Engineer: One phenylalanine on our target, holo-[acyl-carrier-protein] synthase, sits among the aromatic rings of a 63-residue minibinder.

The target sequence is MIVGIGVDLCDARRIESSMERFTARFLDRIYTPGEQSHAQAAARPALSFAKRFAAKEAVAKAMGTGVRGFFFTDIEVVSGHLGKPHVILHGGAAELLRGLLPEGKTAHIHLSLSDEDPYATAYAVIEAI

The starting binder is LSPEQIELVKLLADVFGVSLRQLMADDEDEVIRDQNRYYRKNIANIMGVPLEAIEALREIVFQ

Predicted starting complex, target first:
């Protein structure tokens, strides 16, 4: 059963400007330490951050609630098998998603990322199985 | 907030995908309203200013 779908488009130049202006205050509010380490190691840090921002927004849209009672860091994008991105939900985001599921179901969050510099996009599908 | 600080609010609103007017609006949709409130809280935290300073922009935006 499809719980929801979300898409987001993020301009990496806006991310870069915010990183330059606010430094750690911006990054720490939006990204987990793991996400920051991964993105800062990338050839194009701002684009890597933009992909993760788009992913967080796409997942929040797929939940149909917007950002409500949880933090951007509660939606964590990680690299999995063969470098495929996936999502770990924490705290209030995990609790919110659990409340959206039919009894006895678990959620699978499918994530796809793409970019065409300076734009990053993410698609998220939440499936109850 | 100074004119320079207002421009920084606009920069951060752009990151969240909303205009300053959208950011400050009291939307009928509860989900949108709650999301915009959350964005305002994040902006205040990132800028290091009191949330009420961000909220006061509504008077300027919607005269």
């Amino acid at each position: 059963m499809i719980v929801g779908i979300g898409v987001d488009l993020c301009d990496a130049r806006r991310i870069e400007s915010s990183m330059e202006r606010f430094t750690a205050r911006f990054l720490d509010r939006i990204y987990t330490p793991g996400e920051q380490s991964h993105a800062q190691a990338a050839a194009r840090p701002a684009l890597s951050f933009a992909k993760r921002f788009a992913a967080k927004e796409a997942v929040a849209k797929a939940m149909g609630t917007g950002v409500r009672g949880f933090f951007f860091t509660d939606i964590e994008v990680v690299s999995g098998h063969l470098g495929k991105p996936h999502v770990i939900l924490h705290g209030g985001a995990a609790e919110l998603l659990r409340g959206l599921l039919p009894e006895g179901k678990t959620a699978h969050i499918h994530l796809s990322l793409s970019d065409e510099d300076p734009y990053a996009t993410a698609y998220a599908v939440i499936e109850a199985i | 907030l100074s004119p320079e600080q207002i421009e920084l609010v606009k920069l951060l609103a752009d990151v969240f995908g909303v205009s300053l007017r959208q950011l400050m609006a009291d939307d009928e949709d509860e989900v949108i309203r709650d999301q915009n409130r959350y964005y305002r809280k994040n902006i205040a935290n990132i800028m290091g200013v009191p949330l009420e300073a961000i909220e006061a922009l509504r008077e300027i935006v919607f005269q």

Analyst: That is the target's Phe72. With Phe22, Phe26 and Phe53, it forms a hydrophobic surface bordered by arginines, which the binder covers with its first and third helices. The structures and binding effects I describe may be plausible, but all are computed and none is measured.

Engineer: What does Tyr38→Phe do in the binder's third helix?

Analyst: It comes out about level in the prediction, so the starting design stays. Tyrosine lies against the target's Val67, Phe71 and Phe72 and hydrogen-bonds to the backbone of Phe70 and Phe72. Phenylalanine gives up those bonds but contacts Val67, Phe70 and Phe72. Among other shifts, binder Asp34 gains a hydrogen bond to the backbone of target Gly66, so gains and losses may cancel.

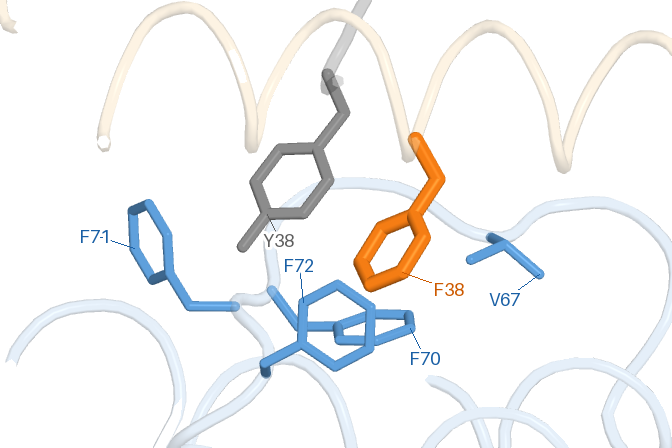
Tyr38→Phe is shown with the old side chain in gray, the new one in orange, and target Val67, Phe70, Phe71 and Phe72 in blue. Throughout, dashed lines are the polar contacts of just the one model drawn; the description keeps to bonds found in a majority of the models.

Engineer: And Asn45→Glu, farther along that helix?

Analyst: By the model, this mutant is about as likely to bind, and it is not kept. Both residues touch target Arg29, but the backbone hydrogen bond to target Arg25 disappears. The added negative charge forms no salt bridge.

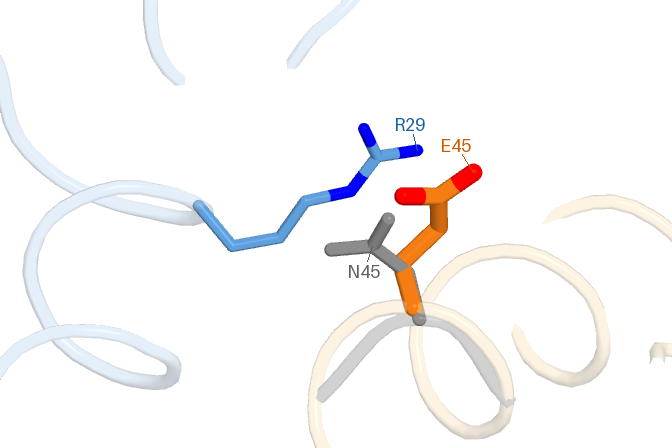
Asn45→Glu appears beside target Arg29.

Engineer: How about Val15→Tyr in the first helix?

Analyst: That comes out far behind in the prediction. Valine fits against the target's Arg14, Phe26 and Phe53, while the mutant cannot be placed reliably. I infer that the space suits a compact side chain better than a large ring.

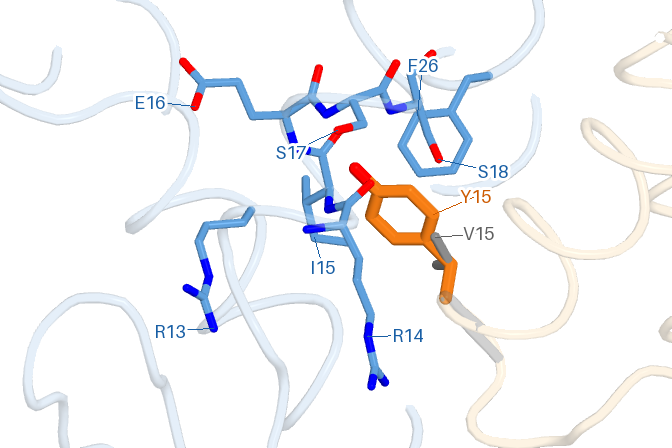
Val15→Tyr is laid onto the earlier design's pose, near target Arg14, Ile15, Ser18 and Phe26.

Engineer: What happens with Leu11→Arg, a turn earlier?

Analyst: The mutant is less likely to bind, by the model. Leucine rests on target Ser17, and there is no dependable arrangement for its replacement. A longer, positively charged side chain may be awkward on this arginine-rich surface.

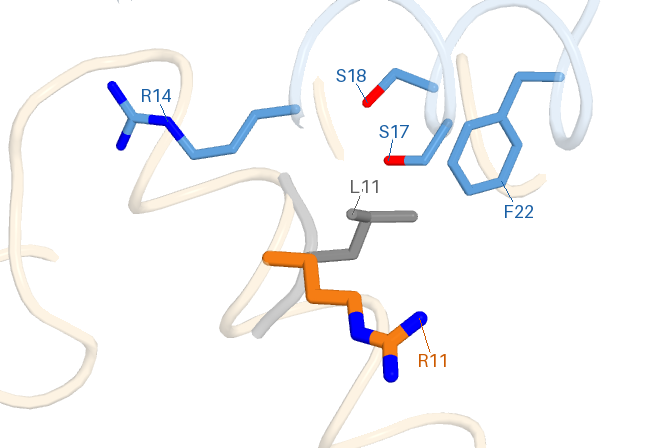
Leu11→Arg is drawn with target Arg14, Ser17, Ser18 and Phe22.

Engineer: Phe16→Tyr adds a hydroxyl in the same helix. How does it fare?

Analyst: It comes out behind in the prediction. Phenylalanine nestles among the target's Ile30, Phe53 and Phe72. The mutant's placement is uncertain, but burying a polar hydroxyl among those nonpolar groups could be costly.

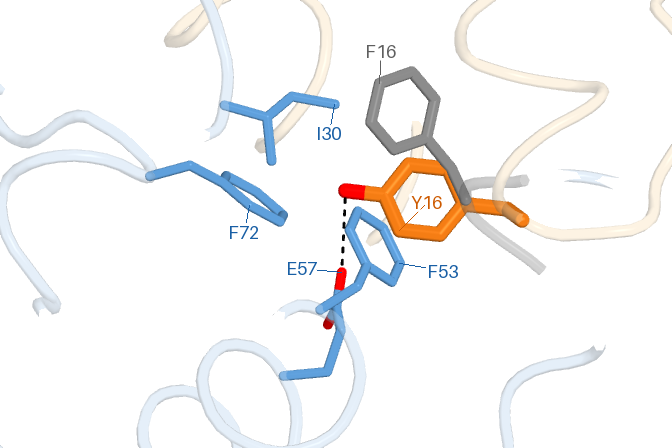
Phe16→Tyr is shown among target Ile30, Phe53, Glu57 and Phe72.

Engineer: What about Asp14→Ser, also in the first helix?

Analyst: This mutant comes out ahead in the prediction and becomes the best design so far. Serine, like aspartate, touches target Arg14 and makes a backbone hydrogen bond to it. The contacts don't explain the gain, though the aspartate has no salt bridge to lose.

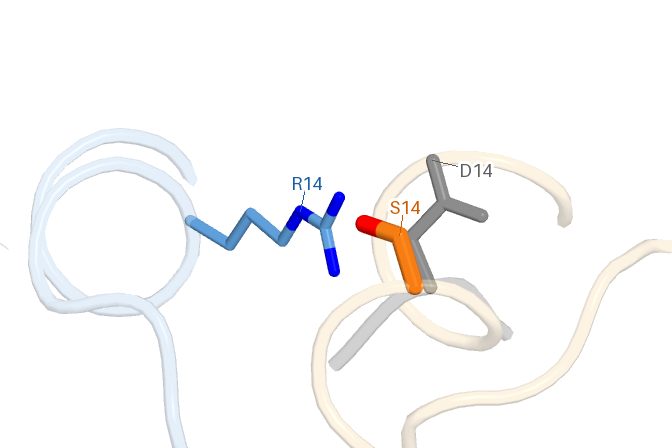
Asp14→Ser appears next to target Arg14.

Engineer: With Ser14 now in the binder, what does Val15→Glu do?

Analyst: It makes the design far less likely to bind, by the model. No trustworthy pose emerges. Glutamate would put a charge where valine meets the target's Phe26 and Phe53, and nearby Arg14 presumably cannot repay the cost of stripping away its water.

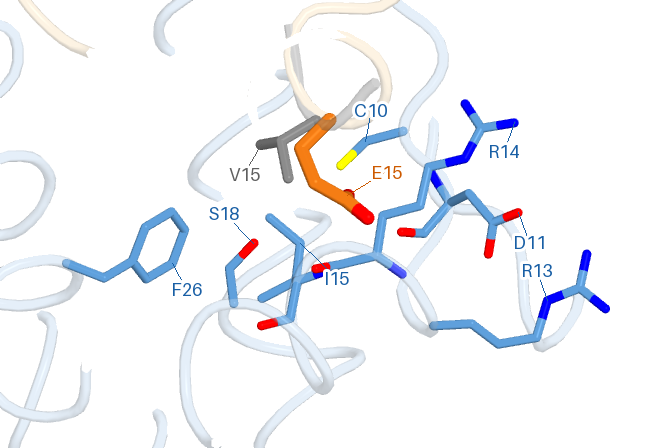
Val15→Glu is overlaid on the earlier design's pose, near target Arg13, Arg14, Ile15 and Phe26.

Engineer: And Leu11→Phe?

Analyst: In the prediction it falls far behind, with no reliable pose to compare against leucine's contact with target Ser17. Since arginine also does poorly here, size and shape may matter more than hydrophobicity alone.

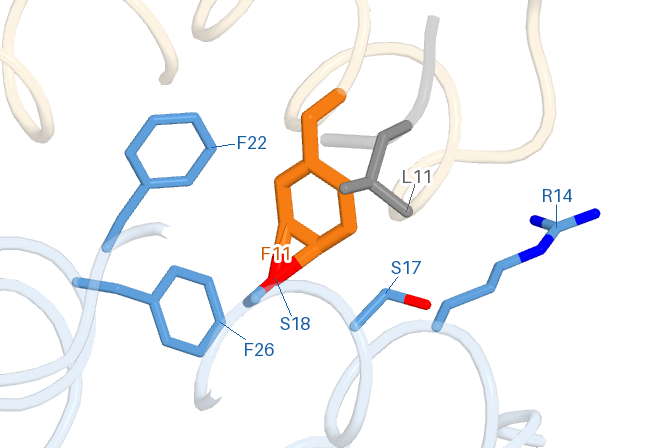
Leu11→Phe is drawn with target Arg14, Ser17, Ser18, Phe22 and Phe26.

Engineer: Back in the third helix, how does Asn42→Gln compare?

Analyst: It is less likely to bind than the best design so far, by the model. Both amides touch target Phe72, but only asparagine hydrogen-bonds to target Arg29. The extra methylene probably carries the amide out of position.

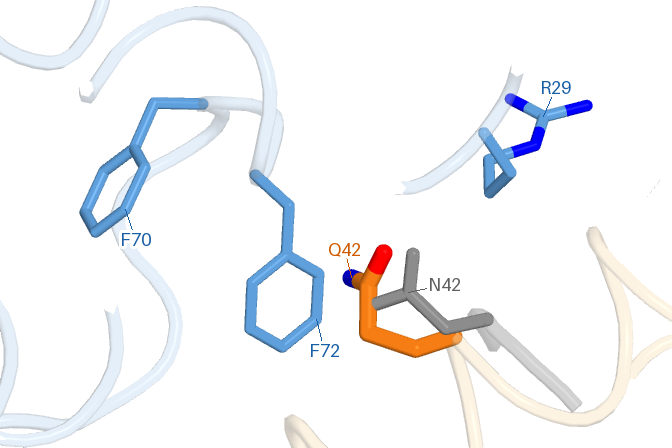
Asn42→Gln is shown with target Arg29, Phe70 and Phe72.

Engineer: What does Asn45→Glu do in the Ser14 binder?

Analyst: The prediction puts it about even, and asparagine stays. This time both the backbone hydrogen bond to target Arg25 and the contact with target Arg29 persist, which fits an unchanged outcome.

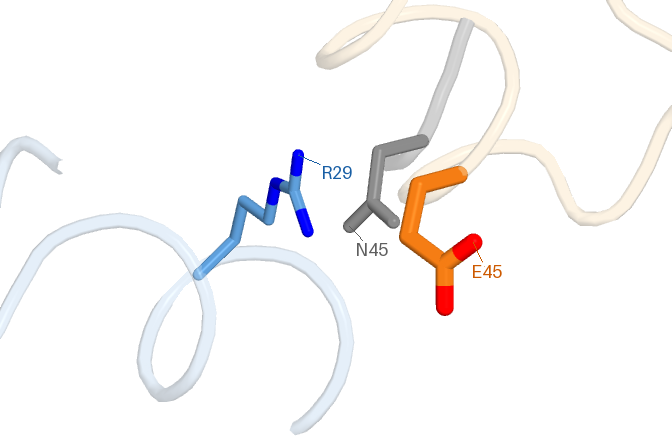
Asn45→Glu is pictured with target Arg29.

Engineer: What about Leu8→Asp in the first helix?

Analyst: By the model it is more likely to bind, and it joins Ser14 in the best design so far. Leucine leans on the target's Arg21 and Phe22. Aspartate still touches Phe22 and forms a salt bridge with Arg21. That charge pairing is the likely source of the gain.

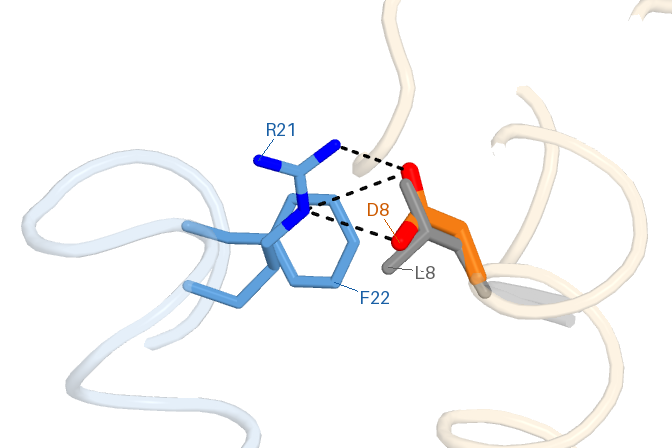
Leu8→Asp appears beside target Arg21 and Phe22.

Engineer: From there, how does Gln35→Arg in the third helix do?

Analyst: It comes out roughly tied in the prediction and is not carried forward. Either side chain only grazes target Val67, so this position probably contributes little to the interface.

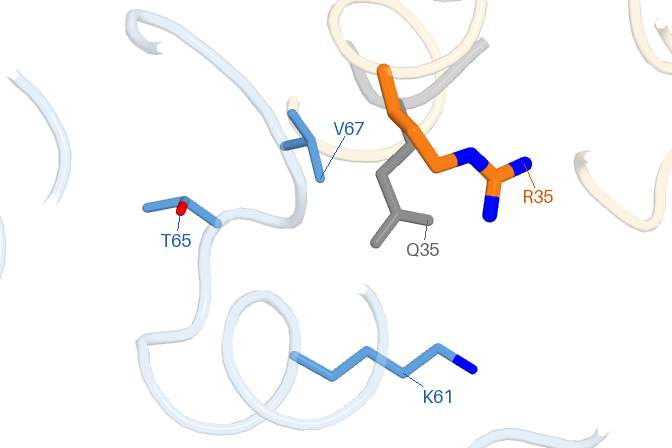
Gln35→Arg is drawn with target Lys61, Thr65 and Val67.

Engineer: And Leu12→Tyr in the first helix?

Analyst: That mutant is far less likely to bind, by the model. Leucine sits against the target's Phe22 and Phe26, whereas tyrosine yields no convincing complex. Its bulk and hydroxyl may both disturb a close hydrophobic fit.

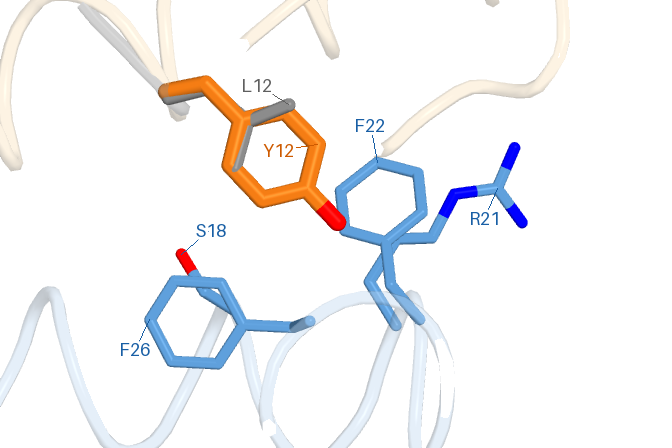
Leu12→Tyr is laid onto the earlier design's pose, with target Ser18, Arg21, Phe22 and Phe26.

Engineer: What comes of Met47→Tyr in the third helix?

Analyst: It comes out behind in the prediction. Both residues contact target Phe22, but other contacts shift: binder Tyr38, for example, trades target Val67 for Phe70. Flexible methionine may settle more easily than a rigid ring, though the contacts give no clear cause.

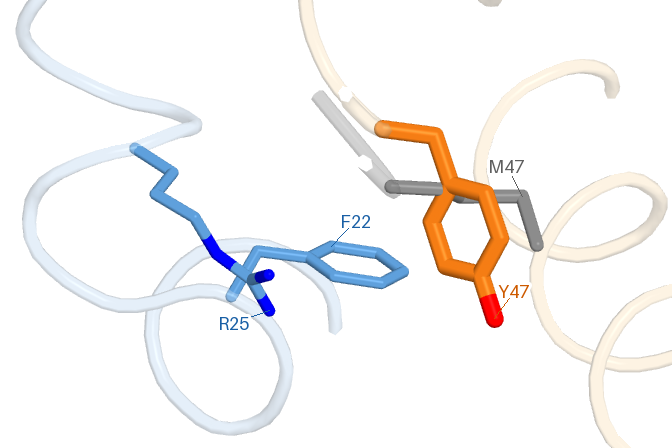
Met47→Tyr is shown near target Phe22 and Arg25.

Engineer: How does Asn45→Glu fare with both Asp8 and Ser14 in the binder?

Analyst: It is about as likely to bind, by the model, and is set aside. Here glutamate keeps the contact with target Arg29 and gains the backbone hydrogen bond to target Arg25. That bond comes and goes between models without tracking the outcome.

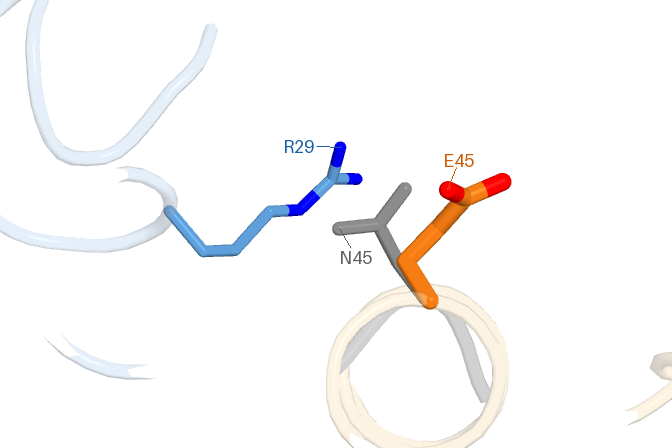
Asn45→Glu is displayed alongside target Arg29.

Engineer: Glu4→Lys reverses a charge early in the first helix. What follows?

Analyst: The two come out about level in the prediction, so glutamate remains. Its salt bridge with target Arg21 gives way to a glancing contact from lysine. Binder Asp8 also pairs with that arginine, which may make the loss tolerable.

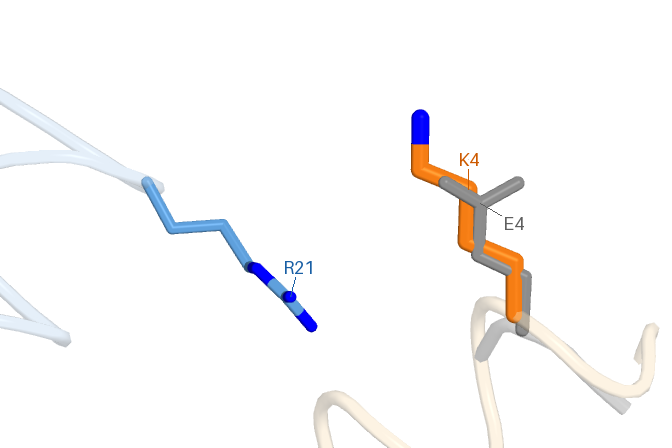
Glu4→Lys appears with target Arg21.

Engineer: What about Ser14→Tyr?

Analyst: It lands far behind in the prediction. Tyrosine still touches target Arg14 but loses serine's backbone hydrogen bond to it. With serine ahead of both aspartate and tyrosine, a small, neutral side chain seems to suit this spot.

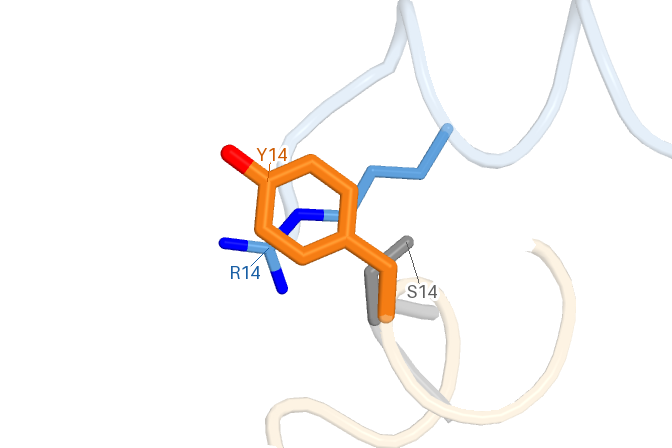
Ser14→Tyr is drawn beside target Arg14.

Engineer: And Tyr38→Phe, now in the binder carrying Asp8 and Ser14?

Analyst: Here it comes out ahead in the prediction and becomes the best design so far. In this background, tyrosine contacts target Val67 and lacks its earlier hydrogen bonds. Phenylalanine instead meets target Phe72, as binder Tyr39 now does too. Dropping an unpaired hydroxyl may let the rings gather, which could explain why the same mutation makes no difference in the starting design.

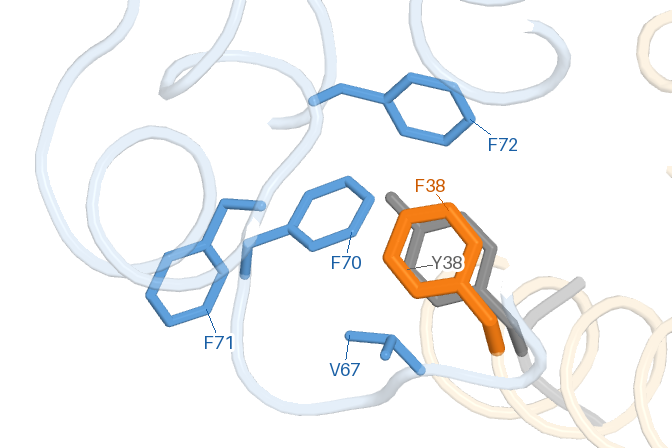
Tyr38→Phe is shown with target Val67, Phe70, Phe71 and Phe72.

Engineer: With Phe38 carried forward in the binder, what does Val15→Tyr do?

Analyst: By the model, the mutant is far less likely to bind. Tyrosine keeps valine's partners, reaches the target's Ile15, Ser18 and Ile30, and hydrogen-bonds to its Tyr31. However, binder Asn42 and Asn45 lose their hydrogen bonds to target Arg29 and Arg25, respectively. The large ring may gain local contacts by pushing the rest of the interface out of place.

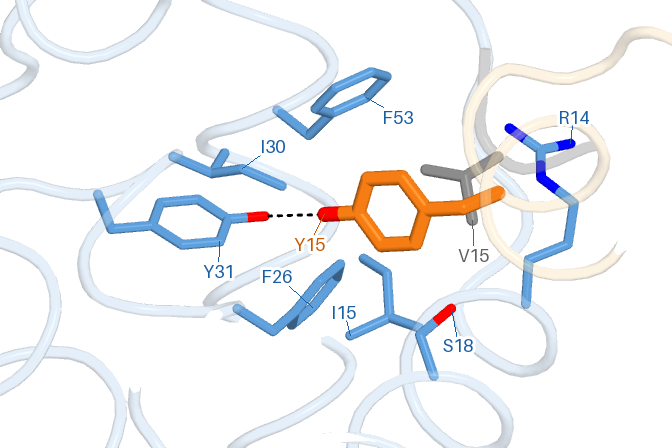
Val15→Tyr is drawn among target Arg14, Ile15, Ser18, Phe26, Ile30, Tyr31 and Phe53.

Engineer: Which design is best overall?

Analyst: The one combining Leu8→Asp, Asp14→Ser and Tyr38→Phe. It comes out far ahead of the start in the prediction, with a confidently modelled interface.

Its sequence is LSPEQIEDVKLLASVFGVSLRQLMADDEDEVIRDQNRFYRKNIANIMGVPLEAIEALREIVFQ

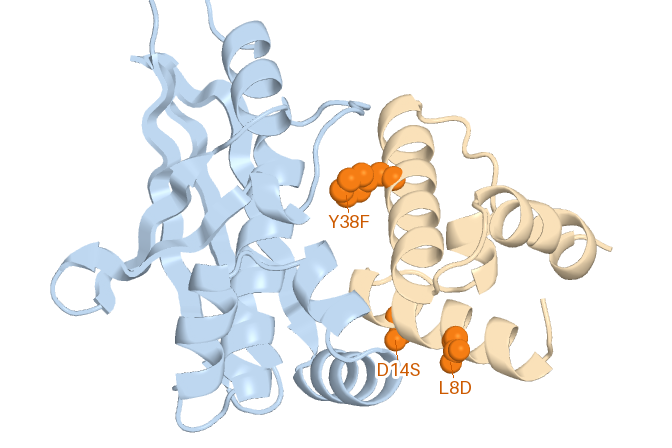
The final complex shows the target in pale blue and the binder in pale orange, with the side chains from Leu8→Asp, Asp14→Ser and Tyr38→Phe as orange spheres.

Engineer: So what does this target want from a binder?

Analyst: The predictions favor closely fitted nonpolar side chains over the target's phenylalanines. Binder Leu12, Val15 and Phe16 cover target Phe22, Phe26, Phe53 and Phe72 from the first helix. From the third, binder Phe38 meets target Phe72, and binder Met47 meets target Phe22. Binder Ile46 also lies on this surface and Tyr39 hydrogen-bonds to target Glu57, though no mutant tests either.

Around that core, they favor an acidic residue at binder position 8 for target Arg21, a small serine at 14 beside target Arg14, and asparagine at 42 for target Arg29. Binder positions 4, 35 and 45 tolerate the charge changes tried. What they disfavor in the binder is a charge like glutamate's at 15, arginine or phenylalanine in place of Leu11, a longer amide at 42, and tyrosine at 12, 14, 15, 16 or 47.